Interface mutations in a minibinder against a bacterial response regulator

The starting design was a 74-residue minibinder that laid two helices against a helix and a neighbouring loop of its target, a bacterial response regulator. All structures were computed models, and effects on binding were predicted from them, not measured.

Target sequence: MSRILVVDDNVLNLQLACITLEMAGHETLGASDGRKAIEVAESEPLDLILMDLRMPVMDGKHAMKHIKANERTRHIPVVALTASAMKGERELLLASGFDGYIDKPIDVNSFAHTIAEFLPKG

Starting design: PSPKRILLEQSLNLLRKFVANPKLSDKEKIRKMARIFEALKFVEIMENIEPEQEEIGKEIEKLYDIYKELEARQ

On binder helix 1, Ile6 rested on target Pro105, Leu7 on Leu12, Leu14 on Leu16, Ile19 and Val108, and Phe18 on Ile19 and Met23. Binder Gln10 hydrogen-bonded to the backbone of target Val108, and binder Lys17 to target Asn109. On binder helix 2, Arg35 engaged target Gln15, Ile19 and Glu22, while Ile36, Ala39 and Leu40 lay along the same target helix. Each round mutated the reference, meaning the best binder so far.

Round 1. The Ile36Val variant was predicted to bind the target far worse. Binder Ile36 had rested against target Ile19, and with valine no reliable placement emerged. Valine is only one carbon smaller, suggesting that this position needed the reach of a longer side chain.

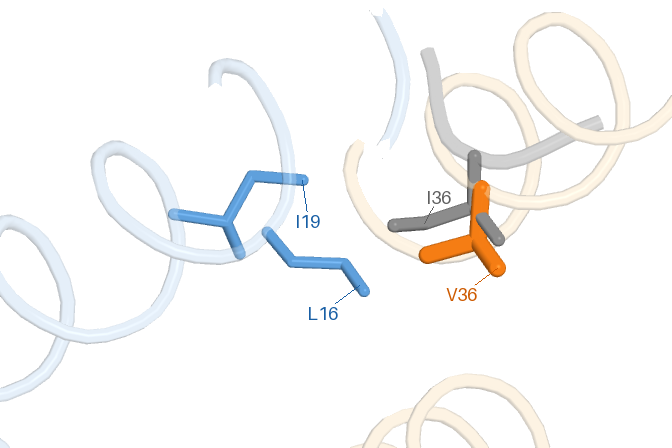
Ile36Val is shown near target Leu16 and Ile19, with the old side chain gray, the new one orange and target residues blue. Each close-up shows one of several predicted models, with close polar atoms joined by dashes; a bond that most other predictions lack is treated as absent in the text.

Round 2. Ala39Asn greatly weakened predicted binding. Binder Ala39 had nestled among target Val11, Leu12 and Gln15, whereas the variant found no definite position. A larger, polar amide probably fitted poorly in a space suited to a methyl group.

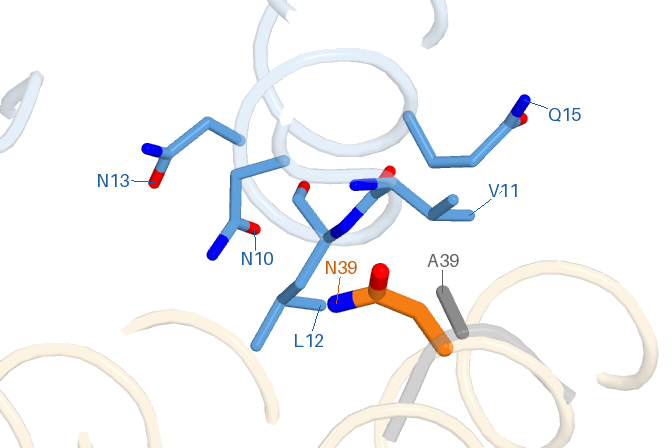
Ala39Asn is overlaid on the reference pose beside target Val11, Leu12 and Gln15.

Round 3. Where Ile36Asn was made, computed affinity fell steeply. The complex could not be modelled with confidence. Asparagine is close to isoleucine in size, but its amide would presumably shed water without finding a hydrogen-bond partner on target Ile19.

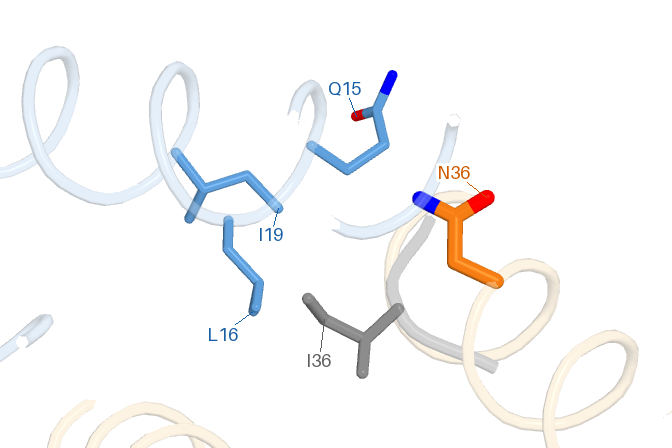
Ile36Asn is overlaid on the reference pose beside target Gln15, Leu16 and Ile19.

Round 4. The Arg35Trp and Leu40Tyr mutant looked like a large step backward in the predictions. Binder Arg35 had formed a salt bridge with target Glu22, hydrogen-bonded to Gln15 and leaned on Ile19, while binder Leu40 had covered target Leu12. The variant had no dependable pose, which could reflect lost charge, added aromatic bulk or both.

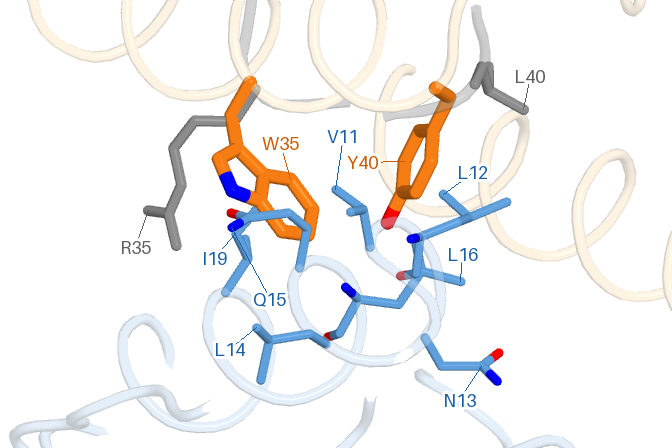
Arg35Trp and Leu40Tyr are overlaid on the reference pose near target Leu12, Gln15 and Ile19.

Round 5. The variant with Lys17Gln and Arg35Thr was expected to bind much worse. Its placement was uncertain. Threonine cannot reproduce the salt bridge to target Glu22, and glutamine might not reach target Asn109 as lysine had, but the two effects were not separated.

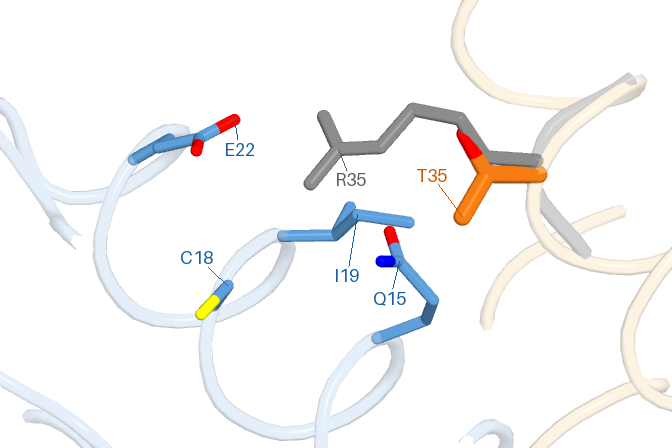
Arg35Thr is overlaid on the reference pose near target Gln15, Ile19 and Glu22.

Round 6. Lys17Ala with Ile36Phe sharply weakened modelled binding. No convincing complex resulted. Alanine removed the group that had bonded to target Asn109, and a rigid ring may have crowded target Ile19, so either mutation could have been responsible.

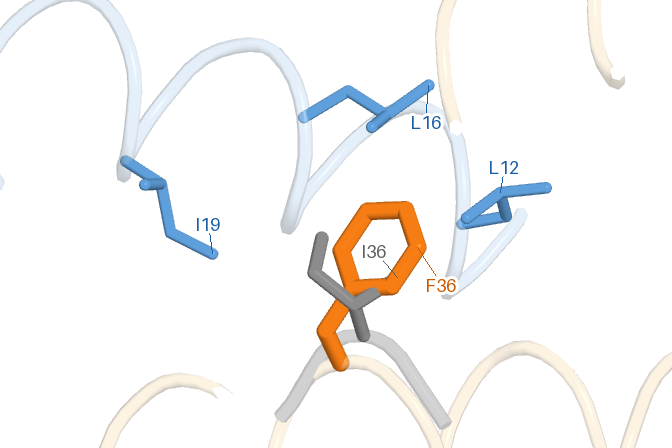
Ile36Phe is overlaid on the reference pose near target Leu12, Leu16 and Ile19.

Round 7. With Leu14Trp and Ile36Trp, predicted affinity dropped far below that of the reference. Both original residues had converged on target Ile19 from different binder helices. The variant lacked a settled pose, plausibly because two indole rings overfilled the centre of the interface.

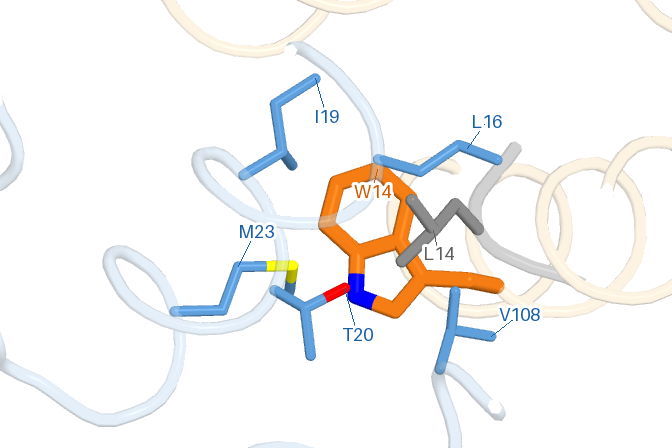
Leu14Trp is overlaid on the reference pose among target Leu16, Ile19 and Val108.

Round 8. The Leu14Gln and Leu40Ser mutant was computed to be a major setback. Binder Leu14 had spanned target Leu16, Ile19 and Val108, and binder Leu40 had met target Leu12. Polar replacements probably covered these hydrophobic residues poorly, and the binder could not be placed reliably.

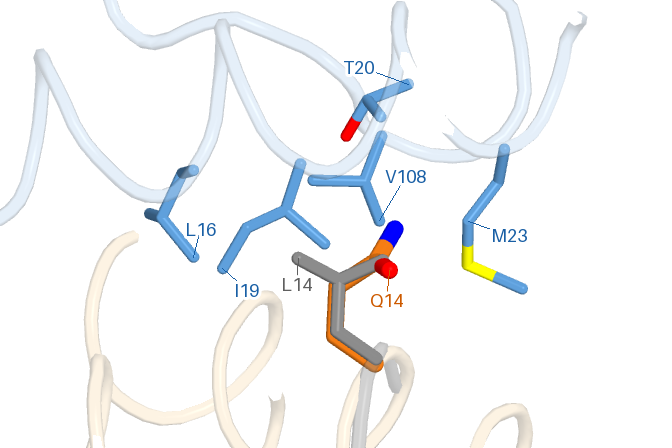
Leu14Gln is overlaid on the reference pose among target Leu16, Ile19 and Val108.

Round 9. The variant with Ile36Leu and Ala39Thr was predicted to bind far worse. Its pose was too uncertain to assign contacts. Leucine preserves the size and hydrophobicity of isoleucine, so crowding of target Val11, Leu12 and Gln15 by the branched threonine seemed the likelier cause, although it was not tested alone.

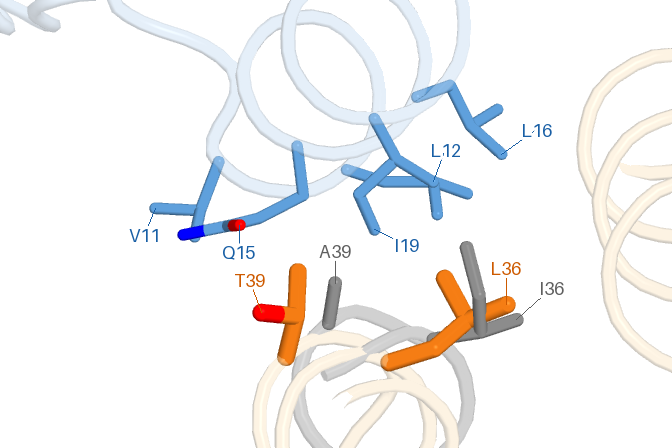
Ala39Thr and Ile36Leu are shown with target Val11, Leu12, Gln15, Leu16 and Ile19.

Round 10. Leu7Val with Lys17Arg weakened predicted binding. No clear binding mode emerged. Valine may have fallen short of target Leu12, or arginine may have disturbed the hydrogen bond to target Asn109. The starting design remained the reference.

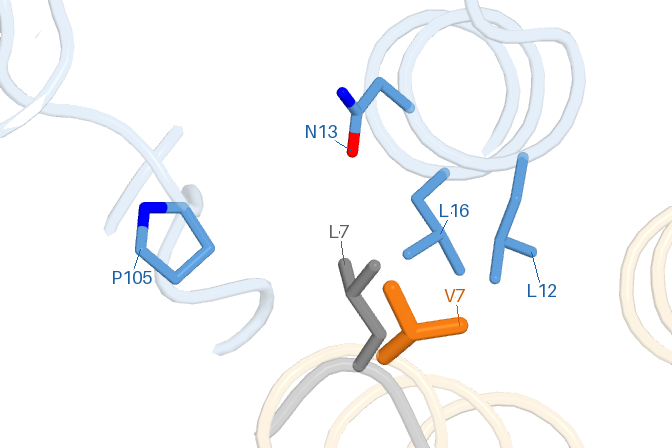
Leu7Val is overlaid on the reference pose near target Leu12, Leu16 and Pro105.

Round 11. Where Arg16Gln and Asn21Ser were made, computed affinity climbed. Binder position 16 had no persistent target contact before or after, and the serine in the binder's loop gave up a glancing contact with target Met23. Elsewhere, binder Asn13 came to rest on target Val108. Contacts at the mutated sites did not explain the gain. Both mutations were carried forward.

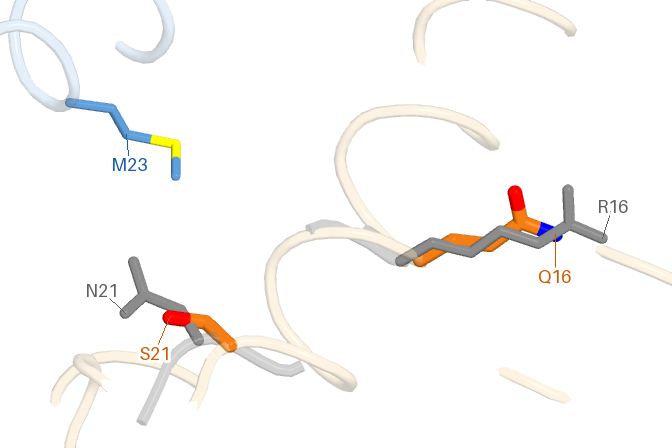
Asn21Ser and Arg16Gln are shown with target Met23.

Round 12. The Asn13Arg and Ile36Leu mutant looked like an improvement in the predictions. Binder Arg13 kept the contact with target Val108 and added a salt bridge to Asp107, while binder Leu36 met target Leu16 in place of Ile19. Packing was lost between binder Leu14 and target Val108, and between binder Arg35 and target Gln15. Either the charge pair or the repacking could have helped, and the tolerance of leucine here further implicated Ala39Thr in round 9. This variant became the reference.

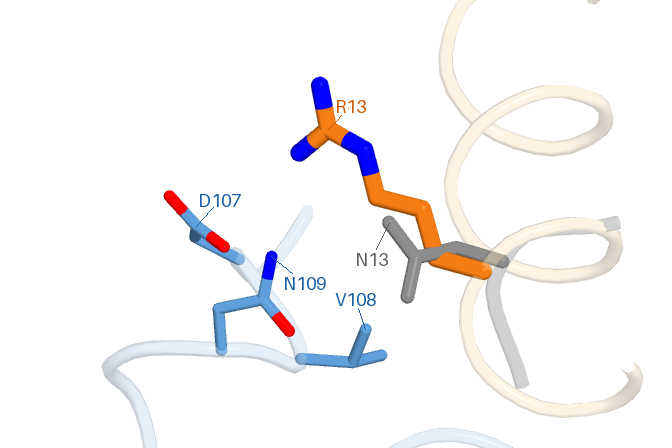
Asn13Arg is shown beside target Asp107, Val108 and Asn109.

Round 13. The variant with Leu7Ile and Arg35Ala was expected to bind much worse. It had no trustworthy pose. Alanine could supply neither of arginine's polar bonds to target Gln15 and Glu22, though altered branching against target Leu12 may also have contributed.

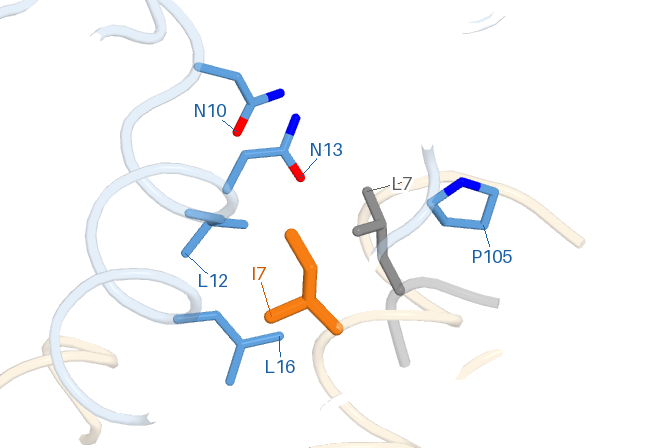
Leu7Ile is shown near target Leu12, Leu16 and Pro105.

Round 14. Leu7Val with Phe18Tyr severely weakened modelled binding. The binder sat differently, with Val7 against target Gln15 and Leu16 instead of Leu12. Binder Tyr18 only grazed target Glu22, whereas phenylalanine had covered Ile19 and Met23. A shorter side chain at one site or a hydroxyl at the other may have undermined the original hydrophobic fit.

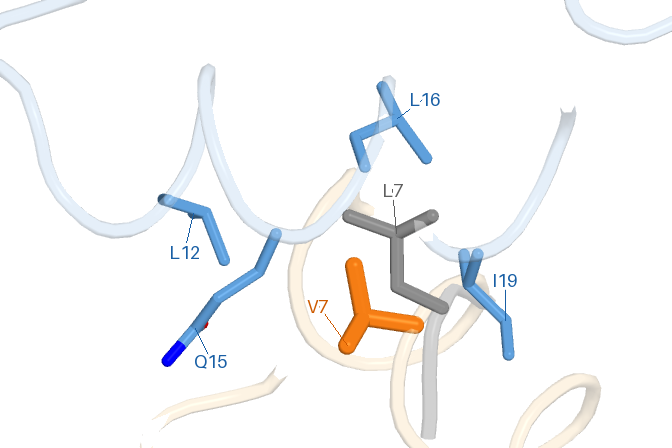
Leu7Val is shown near target Leu12, Gln15 and Leu16, with the reference overlaid on the variant's pose.

Round 15. With Arg35His, predicted affinity fell steeply. The binder could no longer be positioned with confidence. Histidine is shorter than arginine and mostly uncharged, so it probably could not engage target Glu22 and Gln15 together. This single mutation isolated the importance of binder Arg35.

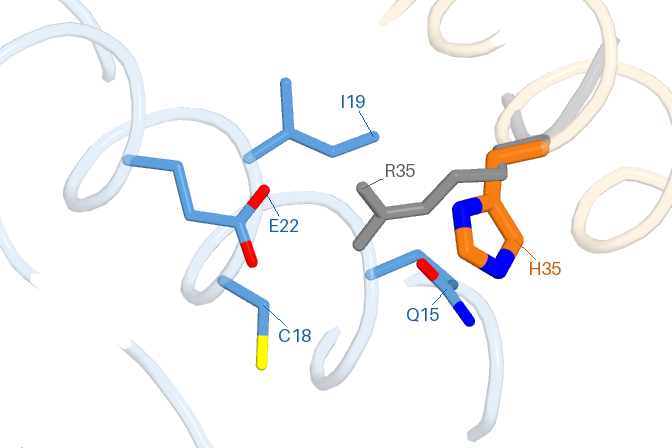
Arg35His is shown beside target Gln15, Cys18, Ile19 and Glu22.

Round 16. The Gln10Ile and Lys17His mutant was computed to be a large step backward. Binder Gln10 had lain against target Leu16, Asp107 and Val108 while bonding to the Val108 backbone, which an isoleucine side chain cannot do. Histidine may also have missed target Asn109. No reliable pose remained, consistent with a loosened hold on the target loop.

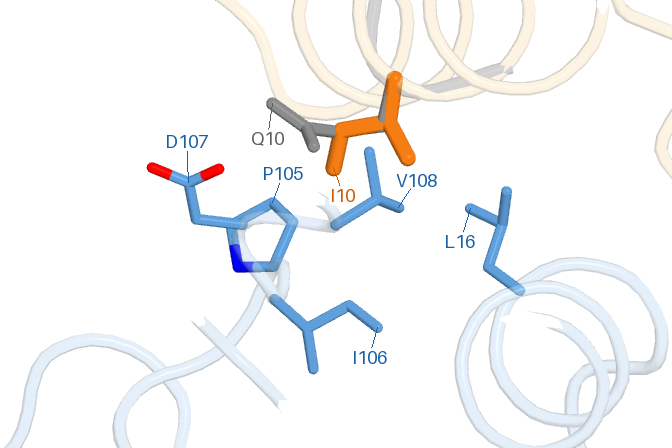
Gln10Ile is overlaid on the reference pose near target Leu16, Asp107 and Val108.

Round 17. The Phe18Ile variant was predicted to bind the target far better. Binder Ile18 touched target Ile19 and Met23, just as the ring had. Elsewhere, binder Gln10 gained contact with target Ile106, binder Leu14 regained target Val108, and binder Lys32 reached target Ile19. The smaller hydrophobic side chain may have let both helices settle more closely. The mutation was kept.

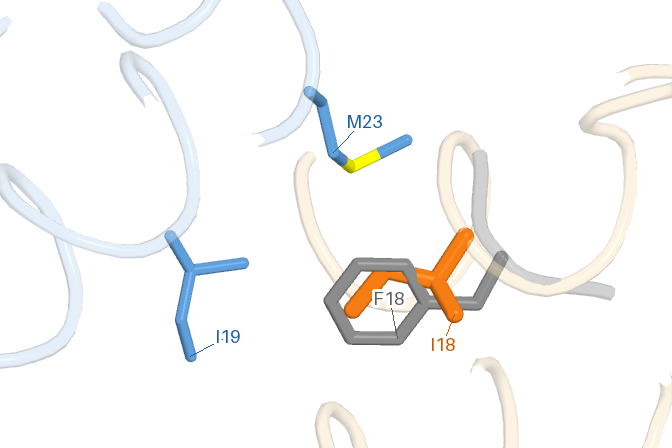
Phe18Ile is shown against target Ile19 and Met23.

The best design overall came from round 17 and carried Asn13Arg, Arg16Gln, Phe18Ile, Asn21Ser and Ile36Leu. It had a confidently modelled interface and was predicted to bind far better than the start.

Final design: PSPKRILLEQSLRLLQKIVASPKLSDKEKIRKMARLFEALKFVEIMENIEPEQEEIGKEIEKLYDIYKELEARQ

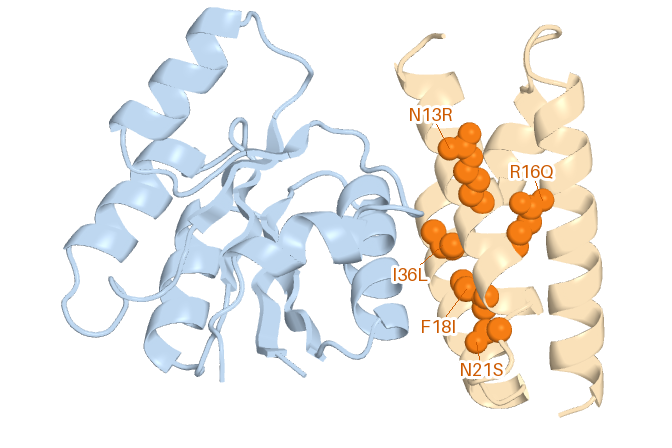
The final complex is shown with the target pale blue, the binder pale orange and side chains that differ from the start as orange spheres.

For this target, the predictions favored medium-sized aliphatic side chains over the exposed helix. Binder Leu7 and Leu40 covered target Leu12, binder Leu14 and Leu36 covered target Leu16 and Ile19, and binder Ile18 covered target Ile19 and Met23. A small alanine suited binder position 39. The favored polar contacts ran from binder Arg35 to target Gln15 and Glu22, from binder Lys32 to Glu22, and from binder Gln10 to the target Val108 backbone. Binder Arg13 and Lys17 were less certain contributors, since neither appeared among the final contacts.

The predictions disfavored replacing binder Arg35, enlarging Ala39, or making position 36 shorter or polar. On the weaker evidence of paired mutations, they also argued against changing binder Leu7 or Gln10, placing aromatic rings at positions 14, 36 and 40, or making positions 14 and 40 polar.